The target is TsaE, a bacterial protein that helps make the tRNA modification threonylcarbamoyladenosine.

Its sequence: METAAEWSFDSTSEADTRRLGALLAAQLVPGTVIALNGNLGAGKTRLVQAISAALGVDPSEVNSPTFVLVQEYEGQLPLYHFDTYRLKDTDEFLELGADELLYAEGVCLIEWAEKVSEVLPRDVLQITITHASETARRFEFSGLGPRSAKIIAALKTIG

The starting minibinder, 65 residues long: QSKLRYARLRLPLANSPEGRSITIRVLFLKDEEDKKKQIEHLLEIAKNVTPEAQEKIRKVIEEIQ

The predicted pose of the binder on its target:
């Protein structure tokens, strides 16, 4: 492993995004940390809903935790859904007990992860979401660590 | 001095025969408009949880205010 593994996926519909979420969910293992980067409305929460649904969580229970900050769901794996948008700094992130969750045996899904990048583990699956149009999104995956690289390699084979 | 305050609430869902729950971690925000949005979000969550969980939410809302 010399450089970051990379993959991209283009979605033109909610159904495409649900399919991406299902493909990704099938590759997740305990301890996976996912950083979701992208502007407001880019589709970060929609991707979390798709992943969660594929892991057996009712998607109606999944909404943006912007004003709550962390929501924990009970799926086939525990899901820890963070939104750091309203946080001032990494100290507030850590004081929520984020390090407990980052090192647990679930999956962390962190919206606006750029704000807390300095305290994330090295093995983070980065997903950057950009608009291509009103209904089209580009999802760019990258990862340096062995867990993230394995996930990306599997996605390249399937997708 | 930055004293972090948060509440961790395990909230059993009202329509879950298996006893499923949602767990939230609520950071007490400082901005008054953010507090209002936080309370609105907590009230939406309360619609789908048991009466005992609703009481937990009510206590957190009182602390926010």
């Amino acid at each position: 492993m010399e450089t970051a593994a990379e993959w991209s996926f283009d979605s033109t519909s909610e159904a495409d995004t649900r399919r991406l979420g299902a493909l990704l969910a099938a590759q997740l293992v305990p301890g996976t940390v996912i950083a979701l980067n992208g502007n407001l409305g880019a589709g970060k929460t929609r991707l979390v809903q798709a992943i969660s649904a594929a892991l057996g969580v009712d998607p109606s229970e999944v909404n943006s935790p912007t004003f709550v900050l962390v929501q924990e769901y009970e799926g086939q794996l525990p899901l820890y859904h963070f939104d750091t948008y309203r946080l001032k700094d990494t100290d507030e992130f850590l004081e929520l007990g984020a390090d407990e969750l980052l090192y647990a045996e679930g999956v962390c899904l962190i919206e606006w992860a750029e704000k807390v990048s300095e305290v994330l583990p090295r093995d983070v699956l980065q997903i950057t979401i950009t608009h291509a149009s009103e209904t089209a999104r580009r999802f760019e995956f990258s990862g340096l660590g062995p867990r993230s690289a394995k996930i990306i390699a599997a996605l390249k084979t399937i997708g | 001095q930055s004293k972090l305050r948060y509440a961790r609430l395990r909230l059993p869902l009202a329509n879950s025969p298996e006893g499923r729950s949602i767990t939230i971690r609520v950071l007490f925000l400082k901005d008054e408009e953010d507090k209002k949005k936080q309370i609105e979000h907590l009230l939406e969550i309360a619609k789908n949880v048991t009466p005992e969980a609703q009481e937990k939410i009510r206590k957190v809302i009182e602390e926010i205010q």

The site centres on a target strand, V70 to E74, which pairs with the binder's second strand. Beside it lie a loop bearing the hydrophobic F67, V68 and L69, and a helical region mixing acidic E92, E95 and E100 with L96 and L101. Names like these always mean target residues; binder residues are given by position. All structures and binding changes here are a computational model's predictions, not observations.

What happens with R to D at position 8, S to P at position 21 and T to Y at position 23, all in the binder's strands? The arginine forms a salt bridge with E72, the serine grazes E74, and the threonine pairs its backbone with E72. The modelled interface deteriorates. Tyrosine keeps the pairing and reaches E74, but E72 loses its salt bridges to positions 8 and 25. That may be the cost, though no single swap can be blamed.

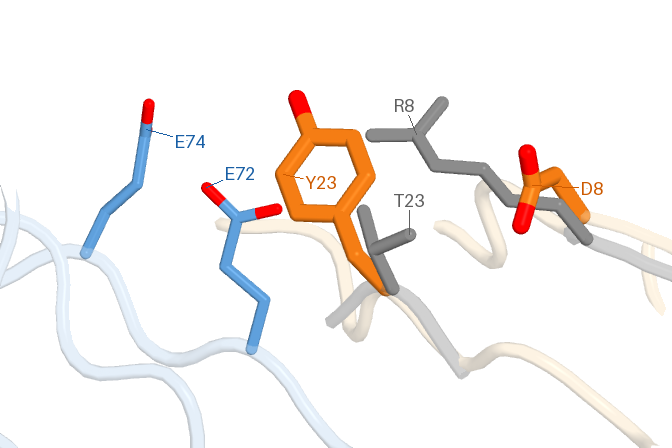
T to Y at position 23 and R to D at position 8, with old side chains gray, new ones orange, and target E72 and E74 blue. Throughout, dashed lines are the polar contacts of just the one model drawn; only those that persist from model to model count as bonds in the text.

How about R to K at position 10, in the first strand, where arginine makes a salt bridge to E74? The modelled interface holds level. Lysine only brushes E74, suggesting that this bridge contributes little.

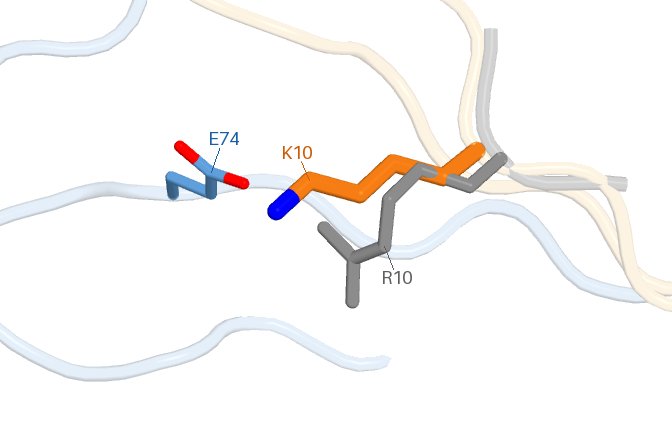
R to K at position 10, beside target E74.

What does I to M at position 22 do, given that this second-strand isoleucine rests on Y73? Little changes in the modelled interface, and the start remains the running best. Methionine leans on E61 instead, perhaps an even trade.

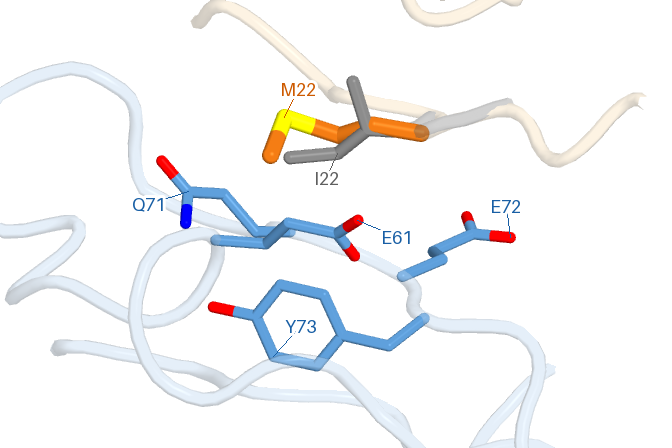
I to M at position 22, with target E61 and Y73.

What if a design combines L to E at position 4, R to G at position 25 and D to L at position 34? The loop leucine skims E92 and E95, and the helical aspartate meets F67 and pairs with R86. The second-strand arginine bridges E72 and E100, lies against V70 and L101, and hydrogen-bonds to the backbone of L96 and G97. Together the swaps make the modelled interface deteriorate. Glycine retains only a backbone bond to V70, position 34 touches R86 without a salt bridge, and position 4 disengages. Any of these losses could contribute.

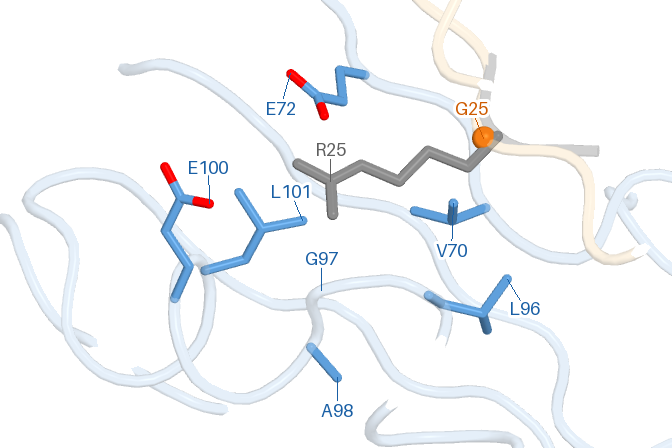
R to G at position 25, among target V70, E72, E100 and L101.

And R to P at position 25 alone, where the arginine's backbone pairs with V70? The modelled interface deteriorates sharply. No reliable pose emerges. Proline lacks an amide hydrogen, so it probably disrupts strand pairing as well as removing arginine's contacts.

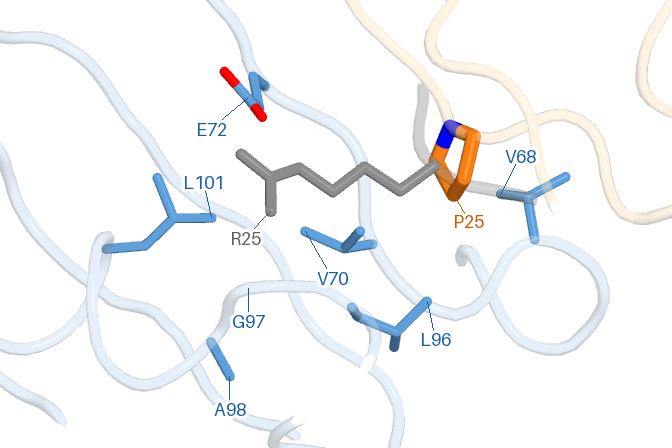
R to P at position 25, near target V70, E72 and L96.

What follows from L to M at position 27, a loop residue that touches L69 and E92 and shares a backbone bond with V68? The modelled interface improves, making this the running best. Methionine gives up that bond and settles against L69 and L87, while position 4 gains contacts with E95 and L96. Its flexible, unbranched chain may fit this surface more easily.

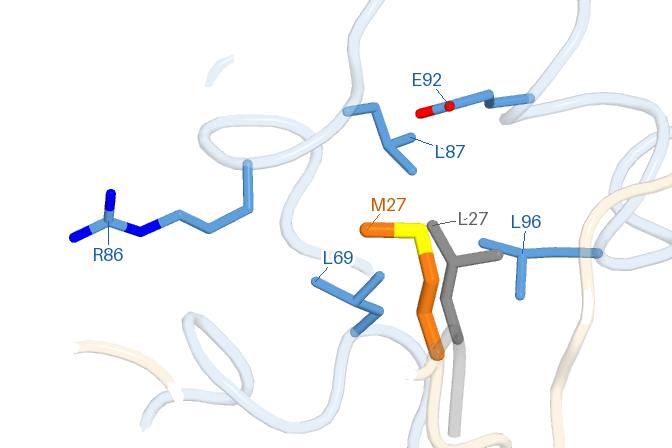
L to M at position 27, with target L69, L87 and E92.

How does the new running best take R to K at position 10, I to Y at position 22 and I to F at position 24? The arginine grazes E74; the first isoleucine touches Q71 and Y73, the second V68 and Q71. Here the modelled interface deteriorates. Phenylalanine keeps both partners, but tyrosine and lysine find no lasting contact. The rings may be too bulky for this strand, although their effects are not separated.

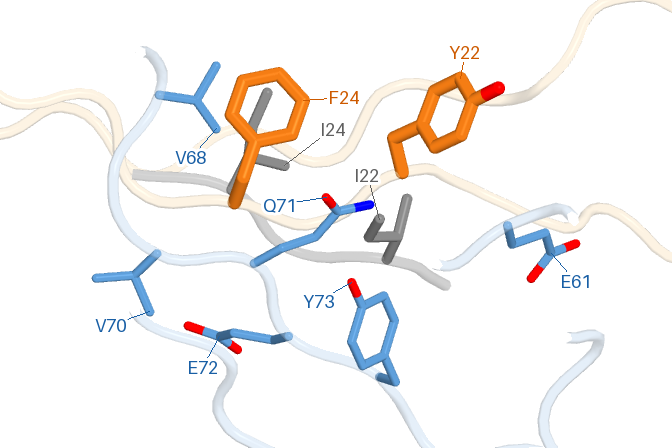
I to F at position 24 and I to Y at position 22, with target V68, Q71 and Y73.

What of R to K at position 25, exchanging one positive residue for another where arginine bridges E72 and E100? The modelled interface deteriorates. Lysine still contacts V70 and L96 but makes neither salt bridge, so arginine's reach and broad guanidinium group seem to matter beyond charge alone.

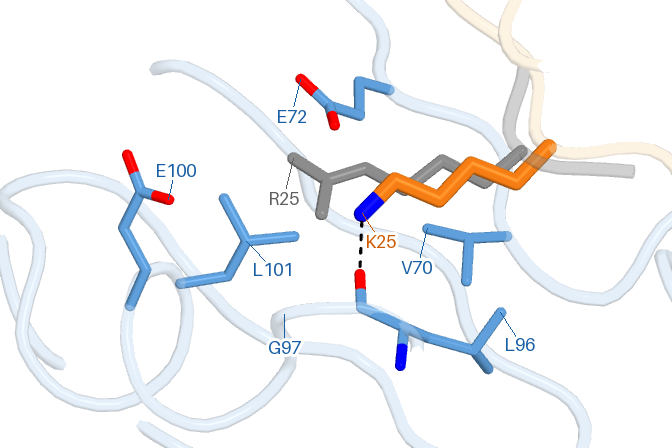
R to K at position 25, with target V70, E72 and E100.

What comes of F to A at position 28, a loop residue with no stable hold on the target? The modelled interface improves, and the swap is carried forward. Alanine makes no lasting contact either, but position 5 now engages E95 through backbone and side chain as position 4 lets go. The benefit is presumably indirect, perhaps through how the binder's loops settle.

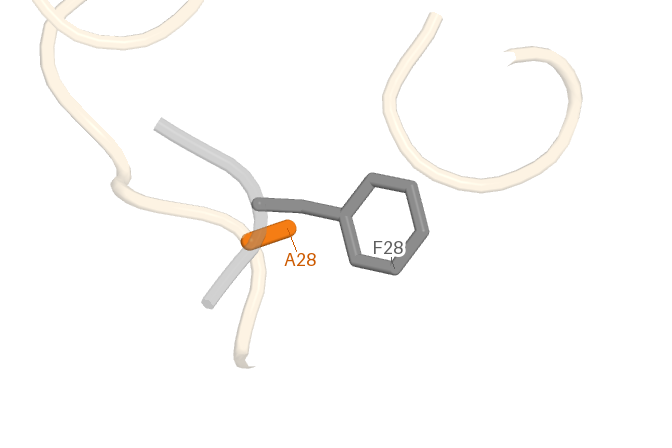
F to A at position 28, with no target residue near enough to draw.

What about K to G at position 37, where the helical lysine lies on F67, close to the like-charged R86? The modelled interface is about as good as before, so lysine stays. Glycine hardly reaches F67; lost packing and relieved repulsion may cancel.

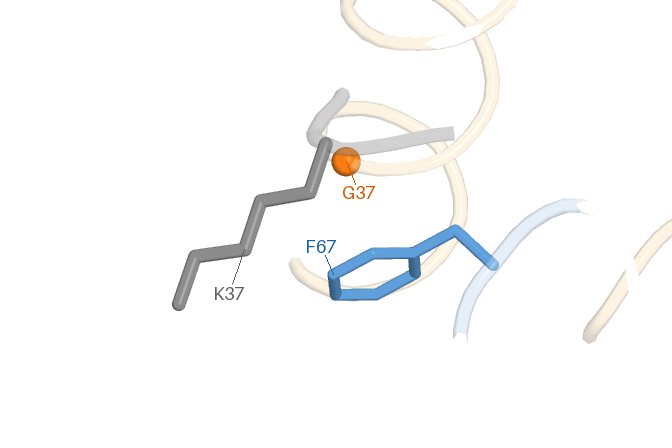
K to G at position 37, beside target F67.

Where does I to E at position 24 lead, with the isoleucine resting against V68? The modelled interface deteriorates greatly. The binder can no longer be placed with confidence, plausibly because burying a charge against a hydrophobic patch is costly.

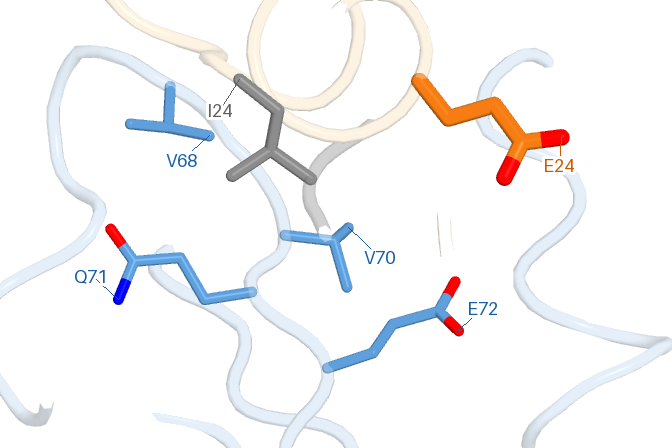
I to E at position 24, laid onto the earlier design's pose, near target V68, V70 and Q71.

How does a design fare with R to Y at position 25, M to L at position 27 and L to S at position 29? The arginine bridges E72 and E100, the methionine touches L69, E92 and L96, and the loop leucine covers F67, L69 and R86. A large deterioration of the modelled interface follows. Position 27 keeps its partners, but tyrosine offers a hydrogen bond to E72 in place of the salt bridges, and serine loses the leucine's packing. Both losses probably count.

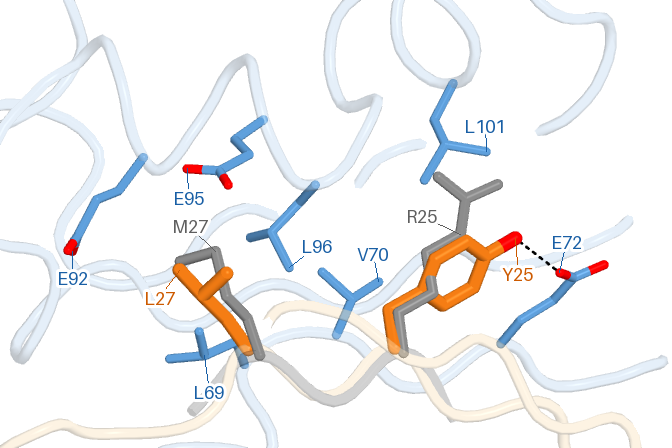
R to Y at position 25 and M to L at position 27, with target L69, V70, E72 and L96.

What is the effect of H to Q at position 41, where the helix meets V68? The modelled interface comes out much the same, and the swap is set aside. Glutamine hydrogen-bonds to the backbone of S64, F67 and V68, but these bonds may merely repay the cost of displacing water.

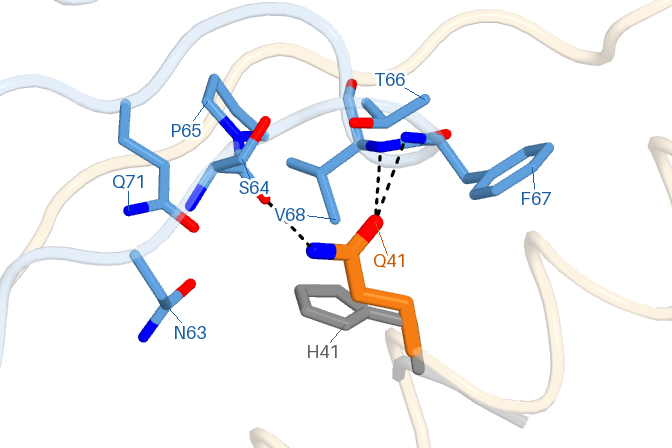
H to Q at position 41, with target S64, F67 and V68.

And reversing a charge, with K to E at position 30, where the loop lysine pairs with E92? This leaves the modelled interface roughly level and the running best unchanged. Glutamate pairs with K88 while sitting near E92, so this mixed patch apparently accepts either sign.

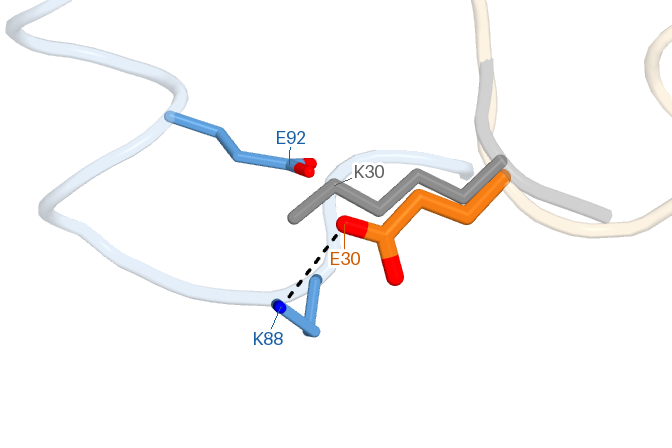
K to E at position 30, with target K88 and E92.

What do R to K at position 10, H to Q at position 41 and N to L at position 48 do together? Only the histidine has a steady contact, with V68. The modelled interface improves, and all three swaps join the running best. Glutamine again bonds to the target loop's backbone, lysine brushes E74, and the helical leucine grazes S60 and E61. The first two swaps were neutral separately, which hints at leucine, a good helix former, but it is never tested alone.

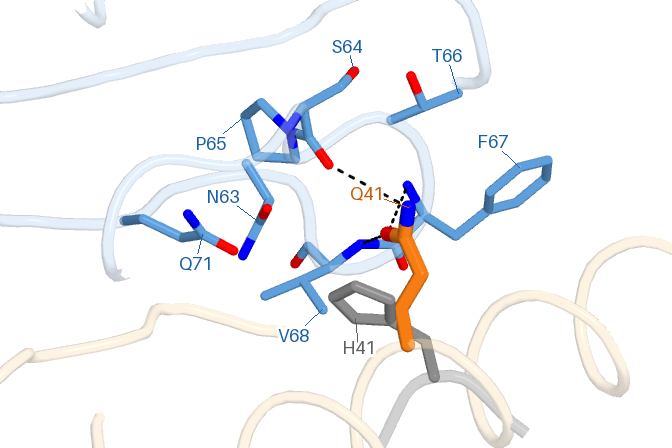
H to Q at position 41, alongside target N63 to V68.

What results from R to D at position 25, replacing the partner of E72 and E100? The modelled interface deteriorates. Aspartate preserves the backbone bond to V70 but loses the salt bridges and likely repels E72.

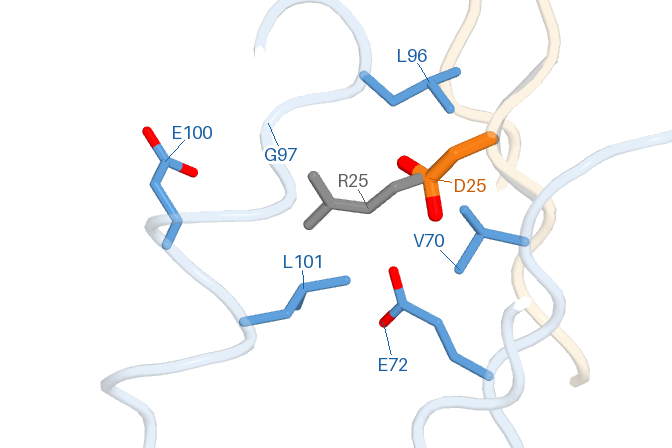
R to D at position 25, with target V70, E72 and E100.

How about Y to A at position 6, where the loop tyrosine lies against L96 and hydrogen-bonds to its backbone? With this swap the modelled interface deteriorates. Alanine still touches L96, but the bond is gone, suggesting that tyrosine's hydroxyl or its larger surface is useful.

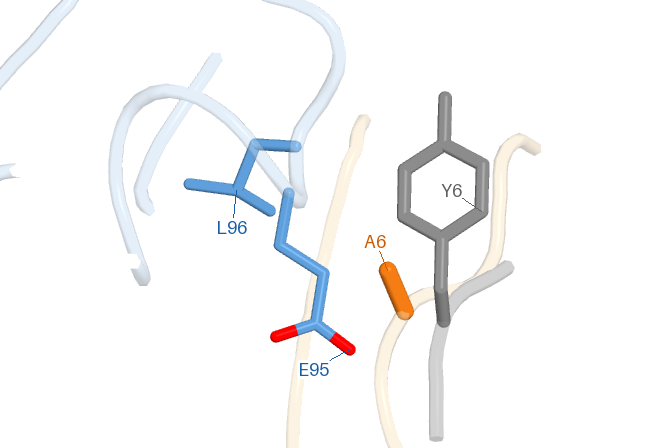
Y to A at position 6, with target E95 and L96.

The best design overall carries K at position 10, M at 27, A at 28, Q at 41 and L at 48. Its interface is confidently predicted and, in the model, far better than the starting one.

Its sequence: QSKLRYARLKLPLANSPEGRSITIRVMALKDEEDKKKQIEQLLEIAKLVTPEAQEKIRKVIEEIQ

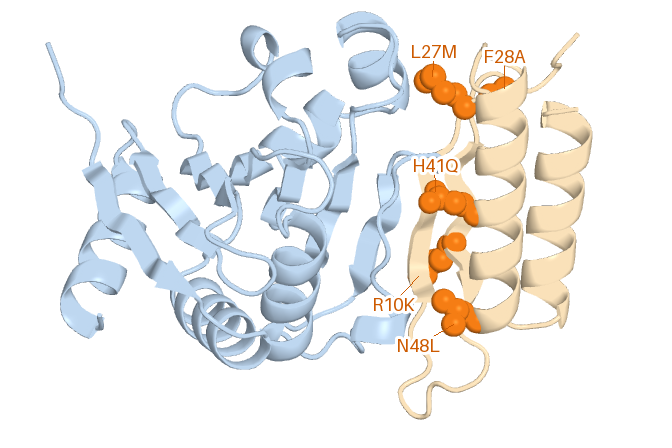
The whole final complex, target pale blue and binder pale orange, with side chains that differ from the start as orange spheres.

So what does TsaE want from a binder? The predictions favor a strand that pairs with E72 and V70 through positions 23 and 25, with isoleucine at 24 against V68 and arginine at 25 reaching both E72 and E100. Around it, they favor tyrosine at 6 and methionine at 27 near L96, leucine at 29 over F67 and L69, and a small residue at 28. The helix covers F67 and V68, with glutamine at 41 and leucine at 48 favored as part of a combination.

Positions 10, 22, 30 and 37 each tolerate the single swap tried there. The predictions argue against replacing the arginine at 25, especially with proline, putting a negative charge at 24, or trimming the tyrosine at 6.